Engineer: Which surface does the binder cover? The target is an SGNH domain-containing protein from Roseovarius gahaiensis, and the binder is an 84-residue minibinder.

Target sequence: MLVYPNPEAGWNVPKVLQHMIAYDGANPDDLLLTTSYDVFQARNSSAMSYLDQIAGPGIYRAYPHKALCNTLVPGRCVNAVPGKVLYYDDDHLSNTGAEFIAPQLLEAVAKALRD

Starting binder: GDRLFIIFGKFRISPYVLDEFRRAFRRLKRAVRRNPSLVDALLNSESSYSSSSSSSVSEDDRELIREFVRLLRRLLAEAFRRAR

This is the structural model for those sequences.
């Protein structure tokens, strides 16, 4: 199974959220924190193009970014949504973040199981 | 079947976690050969919708699915936790 790149947050997500709560009076249950989908694509276009060229029987593709980018918020990748903090720092998914993207990998696993 | 899925990308995964996941996949694939409806049960385990497709799936097979999903979530958390 080929696992495609996941977006980097580029900032310390919990600290940014704490700042929003402390300075803006933001409600943690209403917070939405996002980054640019265009930046994700530009930074990862070469790696994705390379993975696209790998073909053959028994090749299964997983797209974690489809759970995060250009779906809940057009043009954006989510780092946190109401009630869920998806990253524990500037680059790494939290356990909640792993749960959030897992269905994308299960789709590829399902194809491998049926094969 | 010797067709195993391949994990590739920026992942830095412990060989131990990866080996556990590969073993769990092989067990699950053998179970799916006996009962192909397990694929649908697996996919439903990750949805926010908790549907009961229970009558064709044994409790042993449900536990196997639960353990596989737990290992997948751990694999994803470990892969993206270590890039630092």
């Amino acid at each position: 199974m080929l696992v495609y790149p996941n977006p980097e947050a580029g900032w310390n997500v919990p600290k940014v959220l704490q700042h929003m709560i402390a300075y803006d009076g933001a409600n943690p249950d209403d917070l939405l924190l996002t980054t640019s989908y265009d930046v994700f694509q530009a930074r990862n276009s070469s790696a994705m193009s390379y993975l696209d060229q790998i073909a053959g029987p028994g090749i299964y593709r997983a797209y974690p970014h489809k759970a995060l980018c250009n779906t809940l918020v057009p043009g954006r990748c989510v780092n946190a949504v109401p009630g869920k903090v998806l990253y524990y720092d500037d680059d790494h998914l939290s356990n909640t973040g792993a749960e959030f993207i897992a269905p994308q990998l299960l789709e590829a696993v399902a194809k491998a199981l049926r094969d | 079947g010797d067709r195993l899925f391949i994990i590739f990308g920026k992942f830095r995964i412990s060989p131990y976690v990866l080996d556990e996941f590969r073993r769990a996949f092989r067990r699950l694939k053998r179970a799916v050969r006996r009962n192909p409806s397990l694929v649908d049960a697996l996919l439903n385990s990750e949805s926010s919708y908790s549907s009961s497709s229970s009558s064709s799936v044994s409790e042993d097979d449900r536990e196997l699915i639960r353990e596989f999903v737990r290992l997948l979530r751990r694999l994803l958390a470990e892969a993206f936790r270590r890039a630092r």

Analyst: It mainly covers a hydrophobic face of the target's C-terminal helix, including Ile101, Leu105, Leu106, Val109 and Leu113. Three binder helices gather there, while the binder's N-terminal loop meets the target's Met1. All the structures and binding outcomes we discuss are computed, and none is measured.

Engineer: The first round puts F11L and A83R into the binder's loops. What happens?

Analyst: The pair is predicted to be tolerated, with no clear gain. Position 11 has no lasting target contact as Phe or Leu, and the longer Arg83 only grazes the target's His92. The starting design remains the running best.

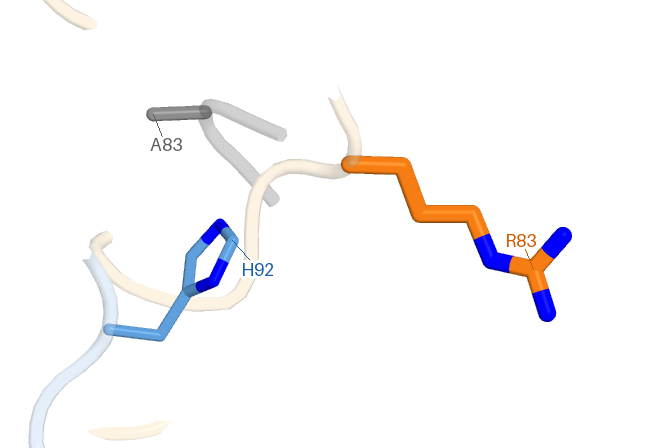
A83R near His92, with the old binder overlaid on the new pose, the old side chain gray, the new one orange and target residues blue. Throughout, dashed lines are the polar contacts of just the one model drawn; the description keeps to bonds found in a majority of the models.

Engineer: What about R82E, a charge reversal in the binder's tail?

Analyst: Predicted affinity holds level. Arg82 only brushes the target's His92, and Glu82 has no settled contact, so there seems little to lose. It is not kept.

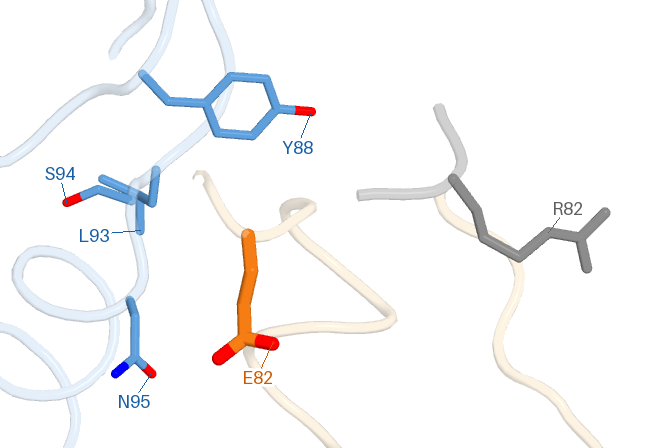
R82E with target Tyr88, Leu93, Ser94 and Asn95, the old binder overlaid on the new pose.

Engineer: And I7F with R84Q, at opposite ends of the binder?

Analyst: This variant is predicted to bind about as well, and is set aside. Phe7 retains the backbone hydrogen bond to the target's Met1, adds one to Val3, and rests against Leu2 and Leu51. Gln84 gives up the salt bridge to the target's Asp89. The effects could be small or could cancel.

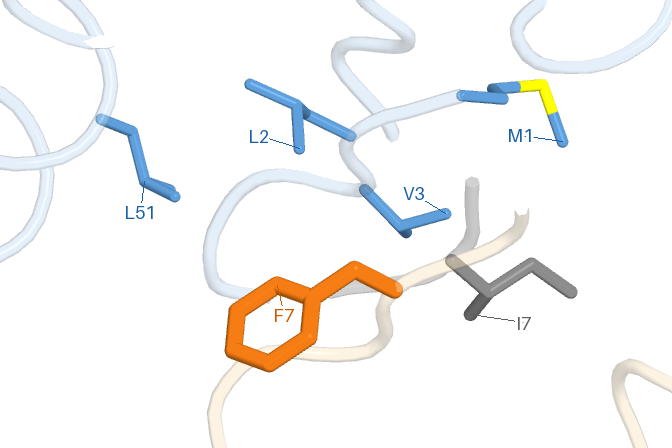
I7F beside target Met1, Leu2, Val3 and Leu51.

Engineer: How do L42D and L43V fare in the second helix?

Analyst: Predicted affinity falls sharply, so both are dropped. Both leucines lie against the target's Leu106, and Leu43 also reaches Glu107 and Ala110. The variant has no reliable docked arrangement. Burying a charge or shortening a hydrophobic side chain could each be responsible.

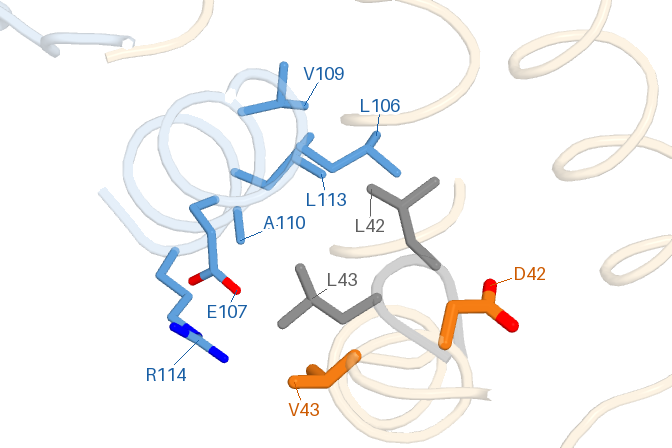
L42D and L43V overlaid on the earlier pose, near target Leu106, Glu107 and Ala110.

Engineer: What comes of F5I and E46L, both in loops?

Analyst: Predicted affinity is essentially unchanged, and neither is kept. Phe5 skims the target's Met1, whereas Ile5 forms a backbone hydrogen bond with it. Leu46 extends the contact Glu46 has with the target's Pro103 to Ala102 and Leu106, a good chemical match that brings no net benefit here.

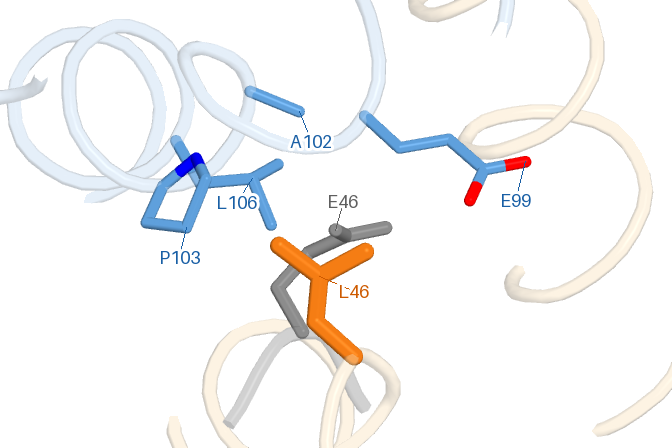
E46L beside target Ala102, Pro103 and Leu106.

Engineer: What does R84Q do alone?

Analyst: It is predicted to be tolerated, leaving the running best as it is. The salt bridge to the target's Asp89 disappears with nothing in its place, which suggests that this terminal charge pair contributes little.

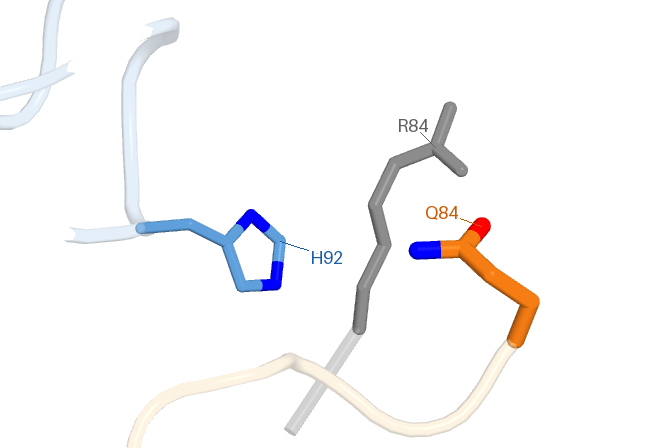
R84Q and target His92, with the old binder overlaid on the new pose.

Engineer: And I7H, in the N-terminal loop?

Analyst: Predicted affinity rises, making this the running best. Where Ile7 bonds only to the backbone of the target's Met1, His7 also bonds to that of Val3 and leans on Leu2, pairing the chains like neighboring strands. Phe7 makes those contacts too, so they don't fully explain histidine's advantage.

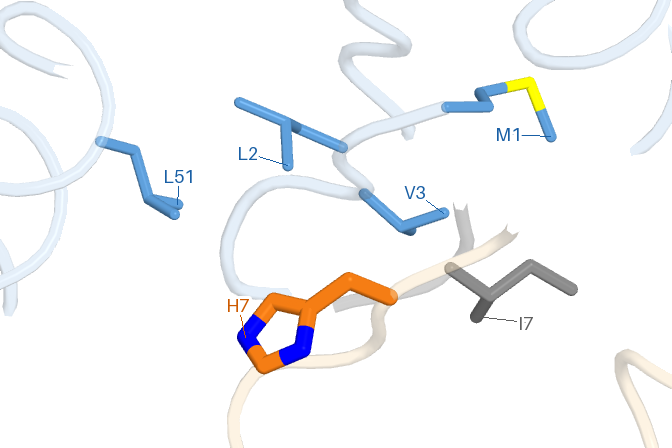
I7H with target Met1, Leu2, Val3 and Leu51.

Engineer: Building on that, what about F8M in the same loop and L28R in the first helix?

Analyst: Together they are predicted to be damaging, and are discarded. Met8 meets the target's Val3 as Phe8 does, but Arg28 hardly reaches Leu113, which Leu28 sits against. The binder's Ile6 and Leu43 also lose contact with Met1 and Leu106, respectively. A charge beside Leu113 is a plausible cause, though Met8 may contribute.

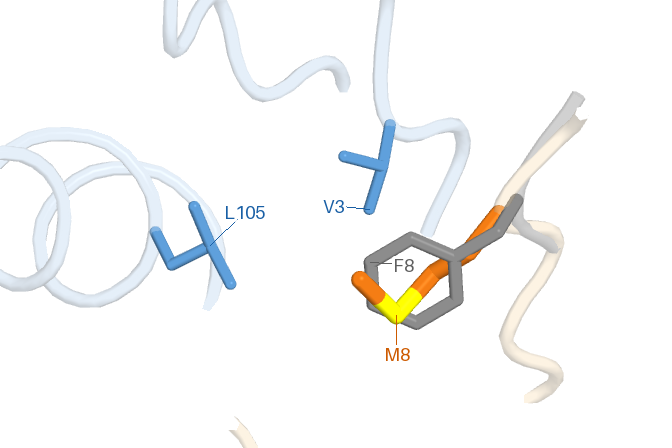
F8M near target Val3 and Leu105.

Engineer: What do D40W and L42W do to the second helix?

Analyst: The design is predicted to bind far worse, and neither survives. No trustworthy pose emerges. Trp40 cannot reproduce Asp40's salt bridge to the target's Arg114, and Trp42 may be too bulky for Leu42's place against Leu106. Their effects can't be separated.

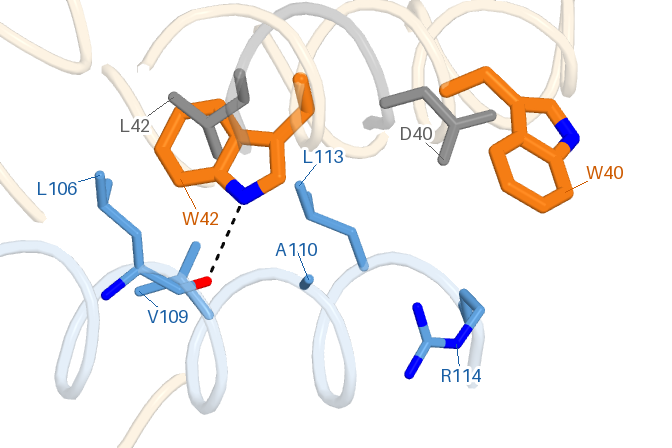
D40W and L42W with target Leu106, Ala110 and Arg114.

Engineer: How about F25L in the first helix with L76Q in the third?

Analyst: Predicted affinity falls steeply, and the pair is rejected. Phe25 covers the target's Val109, Ala112 and Leu113, while Leu76 covers Ile101, Ala102 and Leu105. The variant cannot be placed with confidence. Shrinking one hydrophobic anchor while making another polar probably undermines the fit.

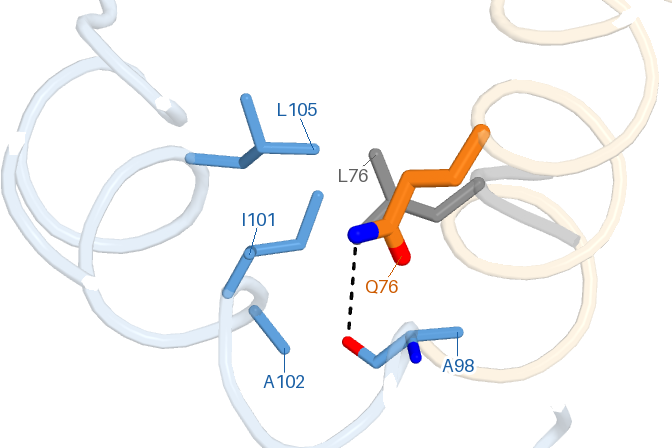
L76Q near target Ala98, Ile101, Ala102 and Leu105.

Engineer: What does E46L do alone on the His7 design?

Analyst: It is predicted to bind much the same, so it isn't adopted. Glu46 has no persistent contact here, and Leu46 settles onto the target's Ala102, Pro103 and Leu106. Meanwhile the binder's Ile6 leaves Met1, which may offset that.

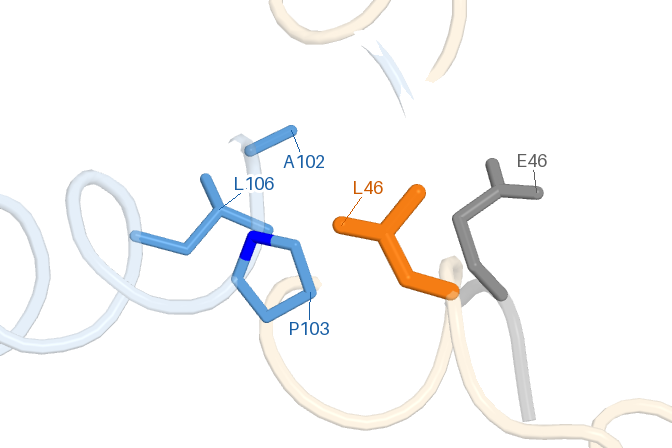
E46L against target Ala102, Pro103 and Leu106.

Engineer: And A77E, in the third helix?

Analyst: Predicted affinity stays about level, and Ala77 remains. Either side chain only grazes the target's Asn95 and Ala98, so glutamate may be able to point toward solvent. The binder's Ile6 again loses Met1.

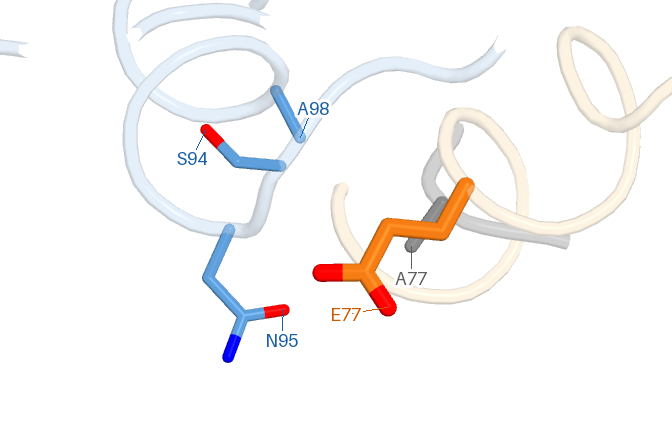
A77E beside target Ser94, Asn95 and Ala98.

Engineer: What follows from G9A in the N-terminal loop together with L76I?

Analyst: The combination is predicted to be advantageous and becomes the running best. Gly9 scarcely meets the target's Val3, but Ala9 bonds to its backbone and contacts Pro5. Ile76 keeps Leu76's contacts and adds the target's Ala98. The loop also resettles: the binder's Leu4, Phe5 and Lys10 gain Met1, Leu2 and Pro5, respectively, while Ile6 loses Met1 and His7 loses Leu2. Alanine may stiffen the loop and isoleucine may fit more closely, but neither can be credited alone.

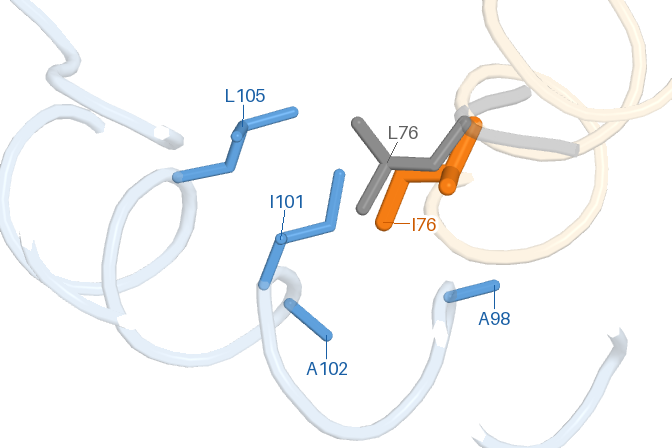
L76I with target Ala98, Ile101, Ala102 and Leu105.

Engineer: From there, how does L43E fare in the second helix?

Analyst: It is predicted to bind worse, so Leu43 stays. Glu43 keeps the target's Ala110 and gains a salt bridge to Arg114, but lets go of Leu106. The binder's Lys10 also loses Pro5, and its Arg81 loses hydrogen bonds to Tyr88 and Leu93. An exposed charge pair appears to be poor compensation for hydrophobic packing.

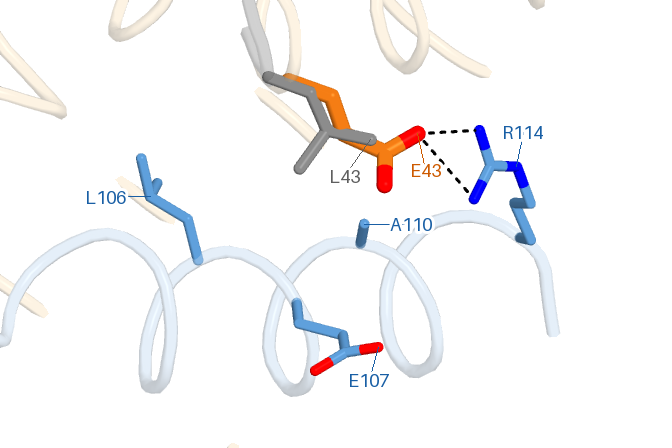
L43E near target Leu106, Ala110 and Arg114.

Engineer: And V39Q, in the same helix?

Analyst: This replacement is predicted to be severely damaging, and is dropped. Val39 fits against the target's Ala110 and Arg114, whereas Gln39 keeps only Arg114. The binder's Arg81 gains Tyr88, but its Lys29 loses a hydrogen bond to Ala112, and Phe5 and Lys10 lose packing. A longer, polar side chain beside little Ala110 may unseat the binder more widely.

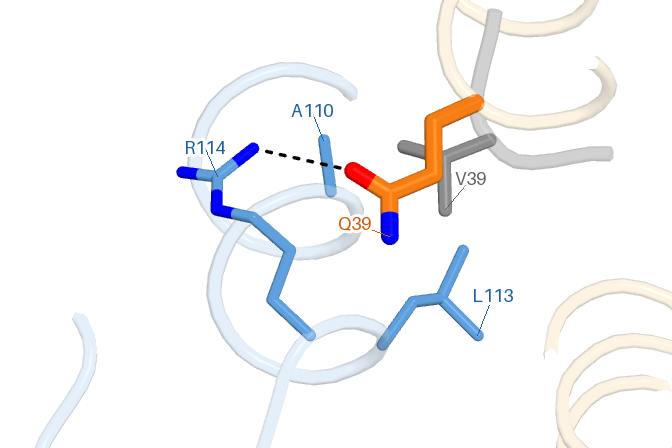
V39Q with target Ala110, Leu113 and Arg114.

Engineer: What about F5P, near the binder's N-terminus?

Analyst: It is predicted to be tolerated without benefit, and Phe5 is retained. Pro5 preserves the backbone bond to the target's Met1 but loses Leu2. The binder's Leu4 picks up Tyr60 and Ala112, and Ile6 regains Met1, while Lys10 and Arg81 lose contacts. The backbone seems to matter more here than the side chain.

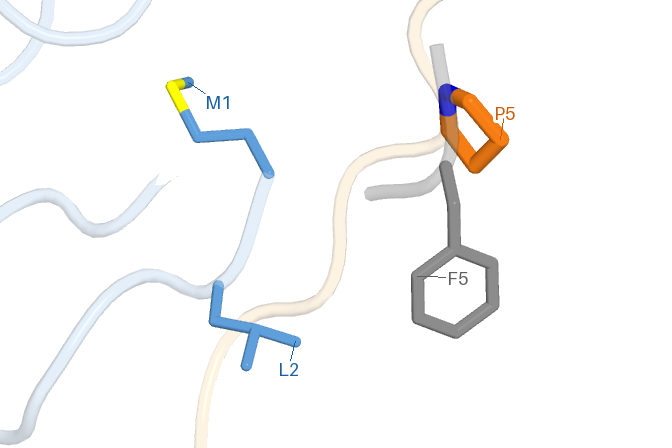
F5P beside target Met1 and Leu2.

Engineer: What does E46L do with Ala9 and Ile76 in place?

Analyst: Here predicted affinity rises, and the variant takes over as the running best. Leu46 replaces a glutamate without stable contacts and covers the target's Ala102, Pro103 and Leu106. Those are the same contacts it makes in the neutral rounds, so they don't explain the difference. Its value apparently depends on the rest of the binder.

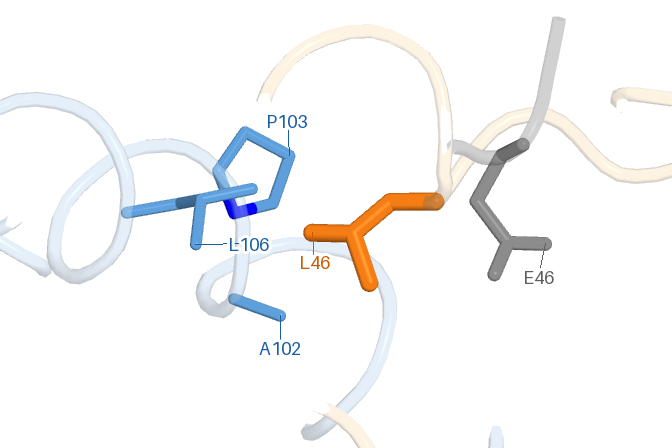
E46L with target Ala102, Pro103 and Leu106.

Engineer: How does A77V fare in the third helix?

Analyst: Predicted affinity falls a long way, so Ala77 is kept. Alanine has no steady contact here, Val77 just brushes the target's Asn95 and Ala98, and the binder's Arg81 loses Ala98. That hardly explains so large a drop. Since flexible glutamate is tolerated in an earlier design, valine's branching near the backbone may be what disturbs the helix.

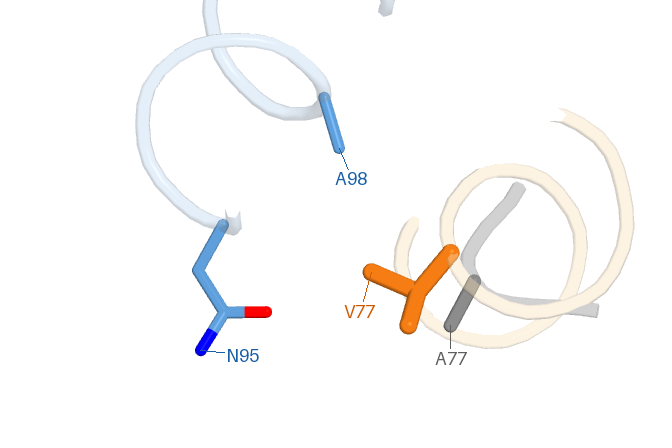
A77V near target Asn95 and Ala98.

Engineer: And F80E, further along that helix?

Analyst: It is predicted to bind much worse and is not carried forward. Phe80 nestles among the target's Val3, Asn6, Leu93 and Ile101. Of these Glu80 keeps only Leu93, despite hydrogen bonds to it and His92. The binder's Arg73 also loses its salt bridge to Glu99, and Arg81 its bonds to Tyr88 and Leu93. The largely nonpolar pocket probably needs the ring to fill it.

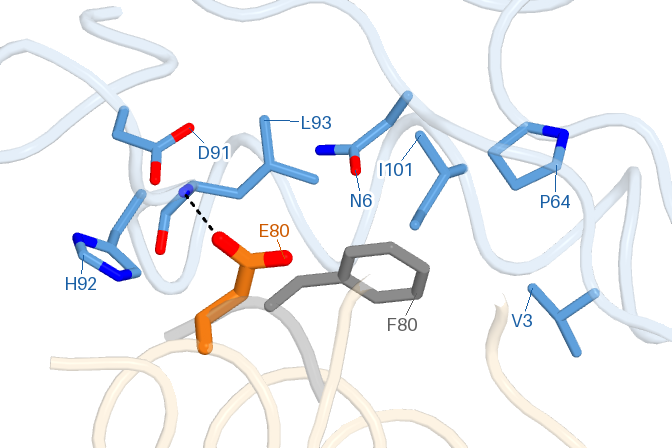
F80E with target Val3, Asn6, His92, Leu93 and Ile101.

Engineer: Which design is best overall?

Analyst: The one carrying I7H, G9A, E46L and L76I. It is predicted to bind far better than the start, with a confidently modelled interface.

Final binder: GDRLFIHFAKFRISPYVLDEFRRAFRRLKRAVRRNPSLVDALLNSLSSYSSSSSSSVSEDDRELIREFVRLLRRLIAEAFRRAR

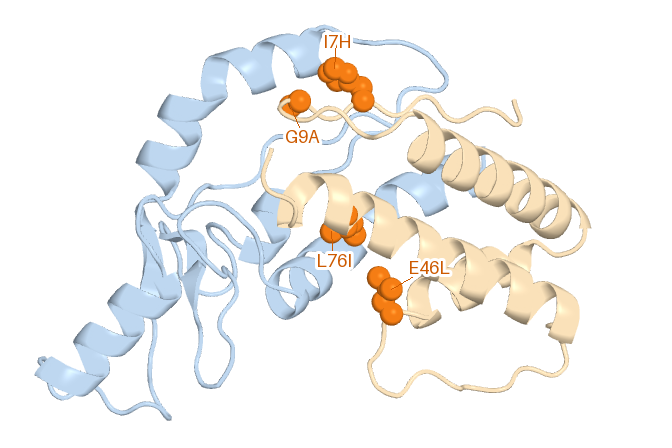
The final complex, with the target pale blue, the binder pale orange and side chains that differ from the start as orange spheres.

Engineer: So what does this target want from a binder?

Analyst: The predictions favor hydrophobic cover along its C-terminal helix. The binder's compact Val39 sits at Ala110, Leu43 and Leu46 around Leu106, and aromatic Phe80 between Val3, Leu93 and Ile101. Phe25, Leu28, Leu42 and Ile76 extend that cover, though their replacements come only in pairs. The predictions also favor backbone pairing with the target's Met1 and Val3, supplied by a loop carrying His7 and Ala9.

They disfavor polar or charged side chains at binder positions 39, 43 and 80, even when new polar bonds form, and valine at 77. With less certainty, they warn against charge at 28 or 42, glutamine at 76 and tryptophan at 40 or 42. Binder positions 5, 11 and 82 to 84 appear more forgiving.